Researcher: Where a surface mixes acidic side chains, hydrophobic patches and exposed strand backbone, a binder has to cover the greasy parts while accommodating charges and hydrogen bonds. That is the problem at this site on a DUF4325 domain-containing protein from Cyanophyceae.

The target, possibly one domain of the protein: MNVNVLTSSPAKSSDNNSIAIVIQEAIGKSRGLWEHEGQKIYDLMAPAFKSGKKVILSFEGLENITWSFVTKSVGQLYQWFPEEEIEAKLTLADIPPDQVEFIEEVVETKKAYLQDPEQFKKPMSDEELERLRQKNPGNPWLEMAGIFKDDPLFDDMLAYIEEYRRELDAELEEYDRQLDAEAEGK

The starting nanobody: QVQLQESGGGLVQPGGSLRLSCAASGLTFGVYGASWYRQAPGKERELVATTSPGGGSTQYADSVKGRFTISRDNAKNTVSLQMNSLKPEDTAVYYCNLERRVGTLRIDYWGQGTQVTVSS

Backbone model:
């Protein structure tokens, strides 16, 4: 007897040439995914890439998608794997369509940093910086760029950005908890 | 929310025909490439047919060429698969897939599947 409703979709099925990772199932929740959860997803994807497998990463059921989660999961791949391998082997499934450009922007920001970290240390004109901030709200690199103008100590900049991101993630996590309480009507 | 709903599957005798349809909602259908995949029990998923976003280019698996025809109607947000001269080896769950590239990212969506059974 074949029951279509009970058959797993290809986005949820692994085989000998691919691994399917459904984020909310792998993490156990649909919201409040930050840097830590992003690292967990990266740790699932990296071994598959090292063994030559394709990766299907499903965003099914996620209620929000954060900058830190995407940076630490998908963005981190570009630090350790060739870009052409990632493009050939990674498929992002079930992204809410209004979040696709956000995810691309997070990934492209990480790629740009990796290609030319010195550009992130250079002074920008106030006009250029404001344009980028308007297009990229919540991007920690852009929020901190003016503070480290002319500063050669890049590691200090990363420390400030990481601290800022942790603070922002904590505020967003509290907001998500409020939404959960309101959704329960209690 | 994106929904891909397949329909048109069922039980058919060898040599028969079925027409599968996939209705898409919650996205801009015309910017996606559309495909049909199938998976038989215990086997890997395989591509059956694919068509470009505008419908101008199609490709088929060798096993279905000349028997299956993919088509799309962007005004109705549907992609269809006409399956003729069906064989027992065509028995599988058939899945609708929409795919696009945004920058360097490959992005897709899958339906839940519809069962096609070809048996005498």
């Amino acid at each position: 007897m074949n029951v279509n409703v009970l058959t797993s979709s290809p986005a949820k099925s692994s085989d000998n040439n691919s691994i399917a990772i459904v984020i909310q199932e792998a993490i156990g929740k649909s919201r409040g995914l930050w840097e830590h959860e992003g690292q967990k997803i990266y740790d699932l994807m990296a071994p598959a890439f090292k063994s030559g497998k394709k990766v299907i990463l499903s965003f099914e059921g996620l209620e929000n998608i954060t900058w830190s989660f995407v940076t630490k999961s998908v963005g981190q791949l570009y630090q350790w794997f060739p870009e052409e391998e990632i493009e050939a082997k990674l498929t992002l499934a079930d992204i809410p369509p209004d979040q696709v450009e956000f995810i691309e922007e997070v990934v492209e920001t990480k790629k740009a940093y990796l290609q030319d970290p010195e550009q992130f240390k250079k002074p920008m004109s106030d006009e250029e910086l404001e344009r980028l901030r308007q297009k990229n709200p919540g991007n920690p690199w852009l929020e901190m760029a003016g503070i480290f103008k002319d500063d050669p100590l890049f590691d200090d900049m990363l420390a400030y950005i990481e601290e800022y991101r942790r603070e922002l993630d904590a505020e967003l996590e509290e907001y998500d908890r409020q939404l959960d309480a309101e959704a329960e009507g209690k | 929310q994106v929904q891909l709903q397949e329909s048109g599957g069922g039980l058919v005798q060898p040599g028969g025909s079925l027409r599968l349809s996939c209705a898409a909602s919650g996205l801009t259908f015309g910017v996606y490439g559309a495909s049909w995949y199938r998976q038989a029990p215990g086997k890997e998923r395989e591509l059956v047919a694919t068509t470009s976003p505008g419908g101008g280019s199609t490709q088929y698996a060798d096993s279905v060429k000349g028997r299956f025809t993919i088509s799309r109607d962007n005004a109705k947000n549907t992609v269809s698969l006409q399956m003729n001269s069906l064989k027992p080896e065509d028995t599988a769950v058939y899945y609708c897939n929409l795919e696009r590239r945004v920058g360097t990212l490959r992005i897709d969506y899958w339906g839940q599947g519809t069962q096609v059974t070809v048996s005498s």

Modeller: The structures and outcomes here are all computed predictions, not measurements. Numbering runs sequentially along each chain, with no antibody scheme. Each round builds on the running best, initially the starting design.

Researcher: What is Y109G, in the binder's CDR3 loop, likely to do to binding?

Modeller: Likely diminish it greatly. Tyr109 rests against the target's Asp94 and Ile95 and hydrogen-bonds to the Ile95 backbone. The glycine variant has no reliable pose, plausibly because it loses the ring and loosens the loop. Tyrosine stays.

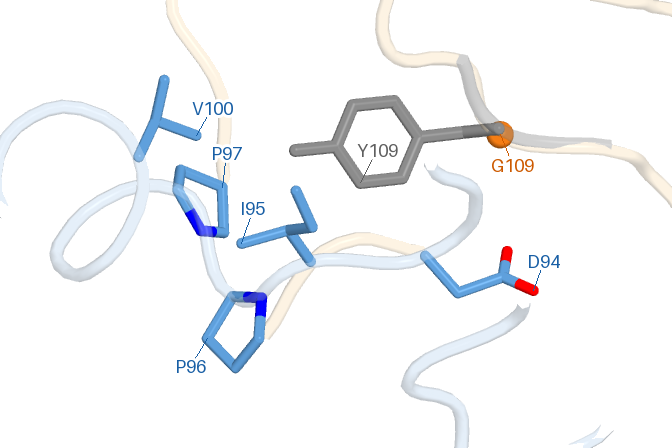
Y109G overlaid on the earlier pose near target Asp94 and Ile95, with the old side chain gray, the new residue orange and target residues blue. Throughout, dashed lines are the polar contacts of just the one model drawn; only those that persist from model to model count as bonds in the text.

Researcher: Does T104S/R106G, also in CDR3, leave binding intact?

Modeller: No, it is predicted to impair binding. Thr104 touches target Glu87 and hydrogen-bonds to Lys111, while the binder's Arg106 pairs backbone to backbone with target Leu92. The variant cannot be placed with confidence, and neither change can be blamed alone. Both are dropped.

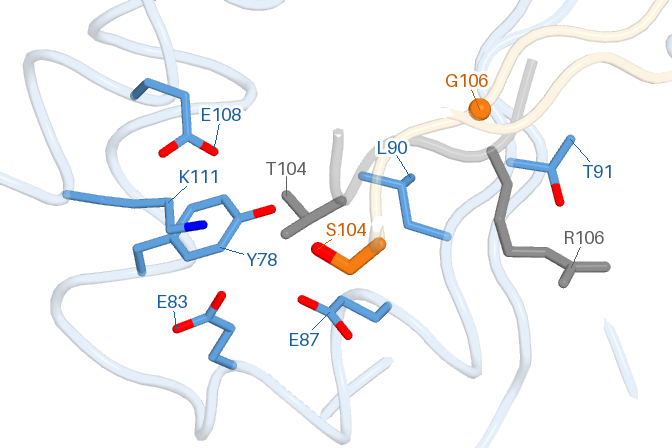
T104S/R106G overlaid on the earlier pose, near target Glu87, Thr91 and Lys111.

Researcher: Does binding rise after L105I, between those positions?

Modeller: No, predicted binding falls steeply. Leu105 nestles among the target's Leu92, Ile103, Glu104 and Val107, where strand meets helix. Isoleucine yields no dependable pose. It is similarly greasy but branches closer to the backbone, which suggests that shape matters here. Leucine stays.

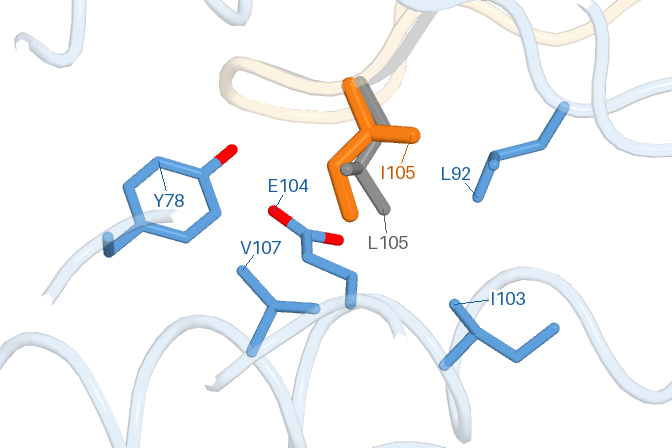
L105I with target Leu92, Ile103, Glu104 and Val107.

Researcher: Does L27N, in CDR1, strengthen the binder's hold?

Modeller: No, modelled binding stays roughly where it was. Leu27 only grazes target Pro97, whereas Asn27 touches and hydrogen-bonds to target Glu167. The binder sits in a different pose, however, so this is not simply a bond added to the old interface. The change is not kept.

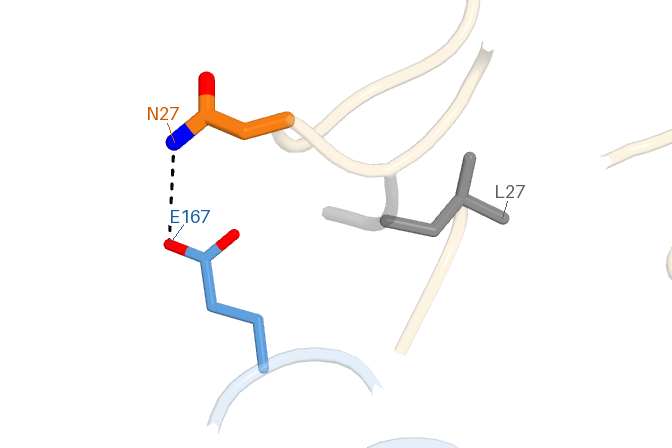
L27N beside target Glu167, with the old binder overlaid on the new pose.

Researcher: What happens to affinity when D108Q is introduced into CDR3?

Modeller: Predicted affinity rises, making this the running best. Like aspartate, Gln108 lies against target Thr91 and pairs its backbone with Leu92 and Asp94. Those unchanged contacts do not explain the gain, though removing a negative charge near the target's Asp94 may help.

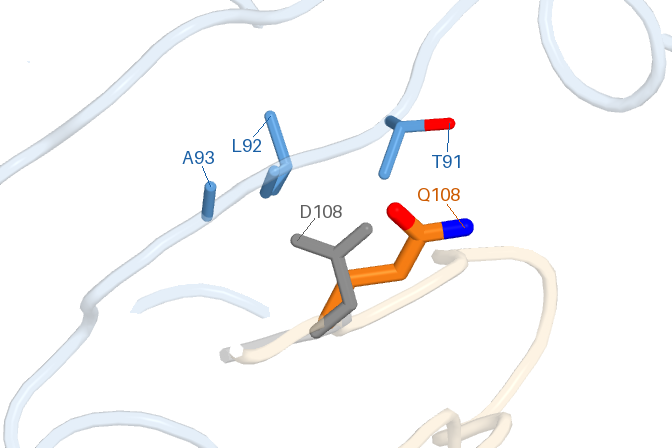
D108Q with target Thr91, Leu92 and Ala93.

Researcher: What is G30S/R101K likely to do?

Modeller: Likely enhance binding, and both changes join the running best. Position 30, in CDR1, has no lasting target contact before or after. In CDR3, Arg101 forms a salt bridge with target Glu87, which Lys101 merely brushes. The binder's Arg45 also loses a hydrogen bond to the backbone of target Pro10. The contacts do not account for the improvement, and neither change can take sole credit.

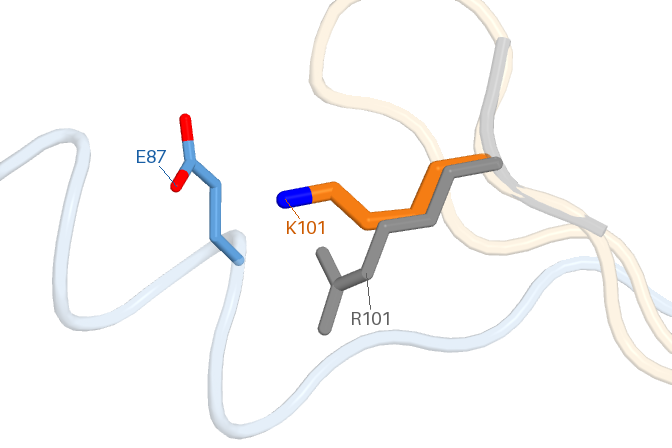
R101K beside target Glu87.

Researcher: Does V102I/T104I leave binding intact?

Modeller: No, it badly impairs computed binding and is discarded. In CDR3, Val102 sits against Val100 and Glu104 of a target helix, while Thr104 touches target Glu87 and hydrogen-bonds to Lys111. No trustworthy pose emerges for the variant. Extra bulk, the missing threonine hydroxyl or both could be responsible.

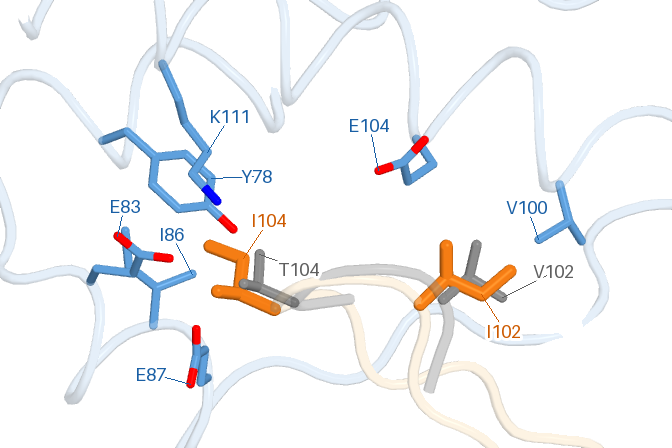
V102I/T104I overlaid on the earlier pose, near target Glu87, Val100, Glu104 and Lys111.

Researcher: Tell me whether binding rises after Y109N.

Modeller: No, it is predicted to fall sharply. Asn109 only skims target Asp94 and Ile95, without tyrosine's hydrogen bond to the Ile95 backbone, and the binder's Trp110 loses contact with target Ala11. A short polar side chain apparently cannot replace the ring's reach and surface, so tyrosine remains.

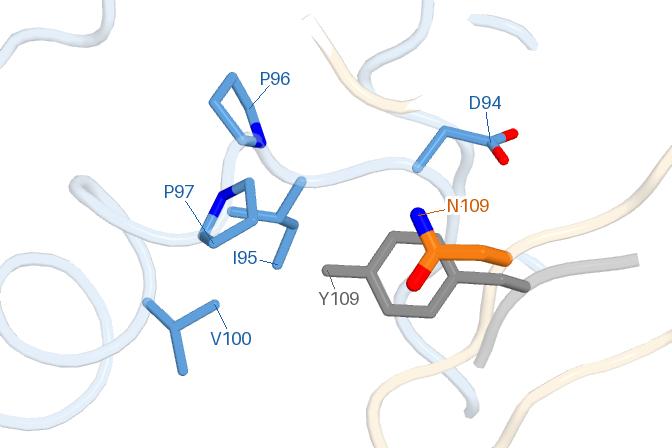
Y109N with target Asp94, Ile95 and Pro96.

Researcher: Does L105I/R106Y strengthen the hold on the target?

Modeller: No, modelled binding gets much weaker. In the running best, Leu105 occupies its hydrophobic patch. Arg106 pairs with target Leu92, leans on Thr91 and hydrogen-bonds to the backbone of Glu87 and Ala88. The variant has no reliable placement and is dropped. L105I already fares badly alone, so this says little about tyrosine itself.

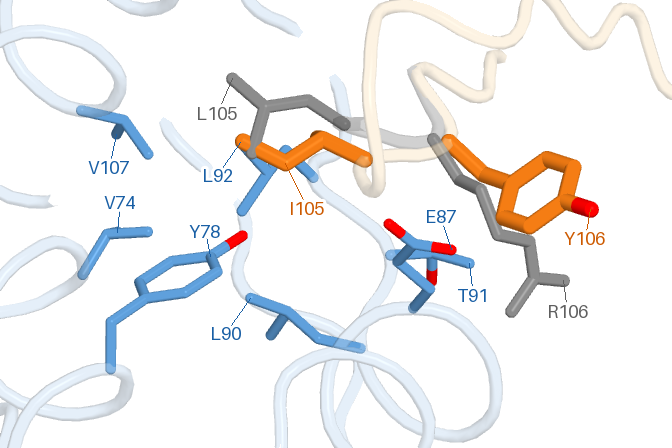
L105I/R106Y overlaid on the earlier pose, near target Glu87, Thr91, Leu92 and Val107.

Researcher: What happens to affinity with L105G?

Modeller: Expected affinity falls a long way. Glycine removes the side chain that reaches target Leu92, Ile103, Glu104 and Val107, and the pose becomes uncertain. The likely cost is hydrophobic surface left uncovered, together with a floppier CDR3. Leucine is retained.

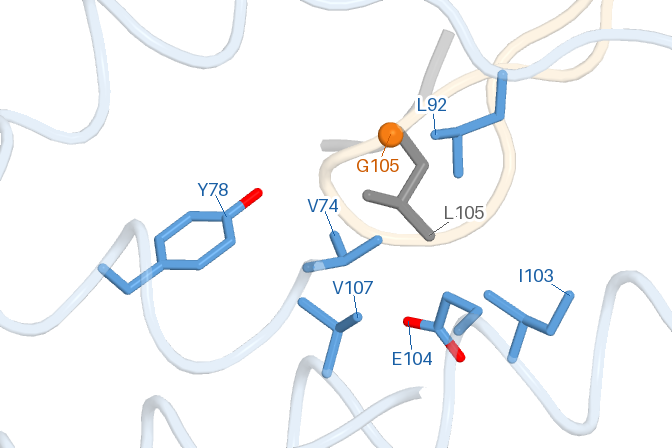
L105G overlaid on the earlier pose, near target Leu92, Ile103 and Val107.

Researcher: What is V102N likely to do to binding?

Modeller: Likely diminish it severely. The binder's Val102 covers target Val100 and Glu104, and asparagine gives no convincing pose. Since the residues are similar in size, a polar amide probably suits this helix face less well than valine's methyl groups. Valine stays.

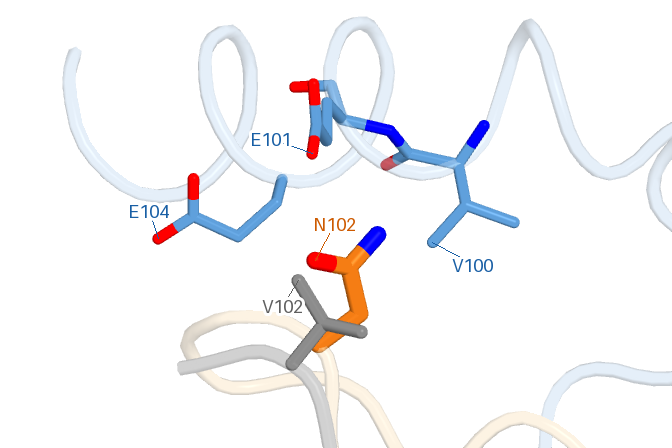
V102N overlaid on the earlier pose, near target Val100, Glu101 and Glu104.

Researcher: Does binding stay intact with L105F/R106V?

Modeller: No, the pair greatly impairs predicted binding. Phe105 keeps leucine's contacts with target Leu92, Ile103 and Glu104 but misses Val107. Val106 preserves the backbone pairing with target Leu92, while arginine's contacts with Glu87, Ala88 and Thr91 disappear.

Elsewhere in the binder, Thr104 loses its bond to target Lys111, Ile107 shifts from target Leu92 to Ile95, and Arg45 regains its bond to target Pro10. The loop seems to sit differently, though either change could cause that. Neither is kept.

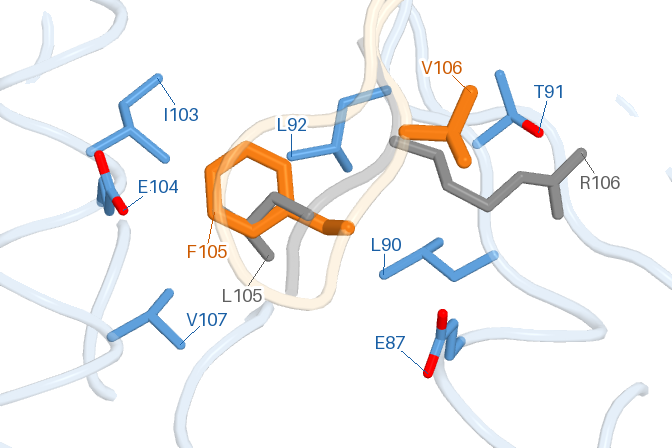
L105F/R106V with target Glu87, Thr91, Leu92, Ile103 and Val107.

Researcher: Does binding rise after Y109T?

Modeller: No, computed binding drops heavily. Tyrosine's contacts with target Asp94 and Ile95 vanish, and Thr109 makes no stable ones of its own. The binder's Glu44, Arg45 and Ile107 gain contacts with target Asn16, Pro10 and Ile95 respectively, apparently without compensating. Alongside glycine and asparagine, this suggests a need for the long aromatic side chain, which stays.

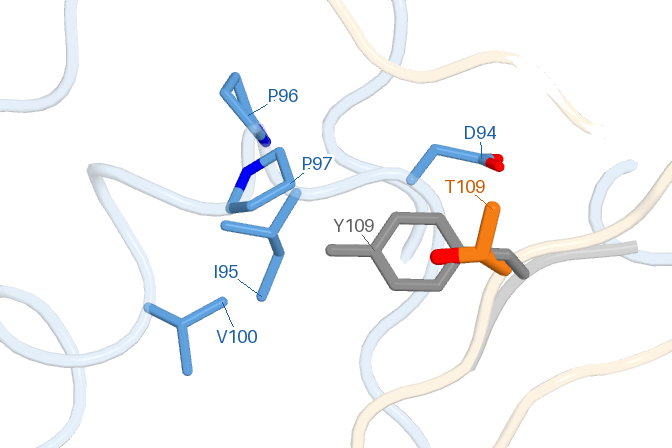
Y109T with target Asp94, Ile95 and Pro97.

Researcher: Does Q108A strengthen the binder's grip?

Modeller: Yes, it is predicted to strengthen binding, and it becomes the running best. Ala108 gives up glutamine's contact with target Thr91 but keeps the backbone bonds to Leu92 and Asp94. The binder's Arg106 now hydrogen-bonds to target Thr91, and framework Tyr95 to the backbone of target Ser8. With glutamine ahead of aspartate and alanine ahead of glutamine, the backbone seems to do the work here, and a small neutral side chain may leave room for Arg106.

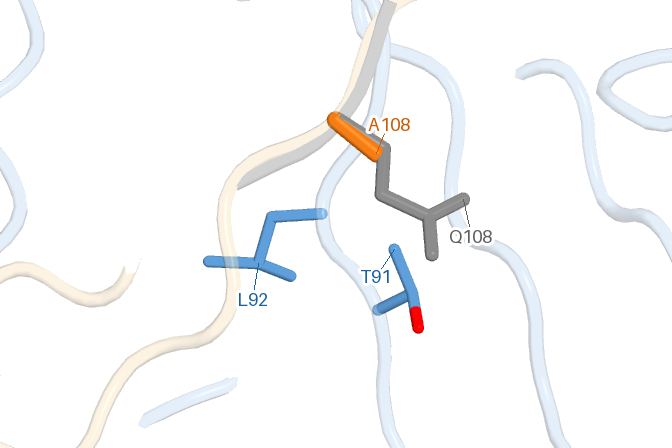
Q108A with target Thr91 and Leu92.

Researcher: What happens to affinity when G26R/I107R is introduced?

Modeller: Predicted affinity falls sharply, and the pair is dropped. Gly26, in CDR1, lightly touches target Pro97, while Ile107, in CDR3, rests on target Leu92 and Val100. The variant's pose is unresolved. Putting a charge against those hydrophobic residues is a plausible cause, but the effects of the two arginines cannot be separated.

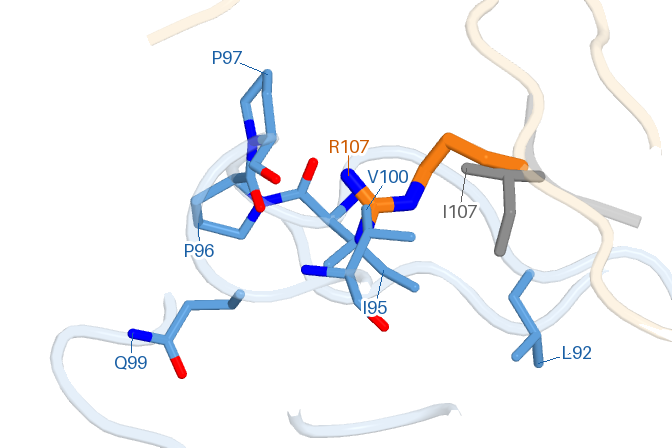
I107R overlaid on the earlier pose, near target Leu92, Ile95 and Val100.

Researcher: Which design is best overall?

Modeller: The one carrying G30S/R101K/D108A, which is predicted to bind far better than the start and has a confidently modelled interface.

Its sequence: QVQLQESGGGLVQPGGSLRLSCAASGLTFSVYGASWYRQAPGKERELVATTSPGGGSTQYADSVKGRFTISRDNAKNTVSLQMNSLKPEDTAVYYCNLERKVGTLRIAYWGQGTQVTVSS

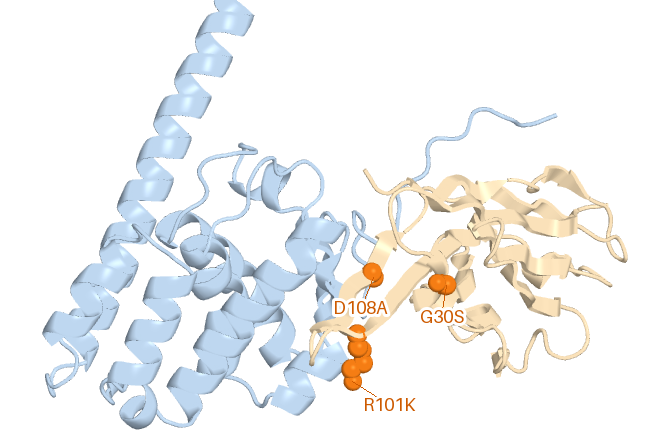
The final complex, with the target pale blue, the binder pale orange and side chains that differ from the start as orange spheres.

Researcher: What does this target want from a binder?

Modeller: The predictions favor a CDR3 that pairs its backbone, at positions 106 and 108, with target Leu92 and Asp94. Around that pairing, they favor leucine at binder position 105 for the patch between strand and helix, a compact nonpolar valine at 102 against the helix, tyrosine at 109 against target Asp94 and Ile95, and something small and neutral at 108.

The binder's Thr104 and Arg106 supply hydrogen bonds and Ile107 adds hydrophobic contact, although none is changed alone. Its Lys101 forms a salt bridge with target Glu87 in the final model, and framework Arg45, Tyr95 and Trp110 gather around target Pro10.

The predictions argue against shrinking the binder's Tyr109, swapping Leu105 even for isoleucine, putting a polar amide at 102 or leaving an acid at 108.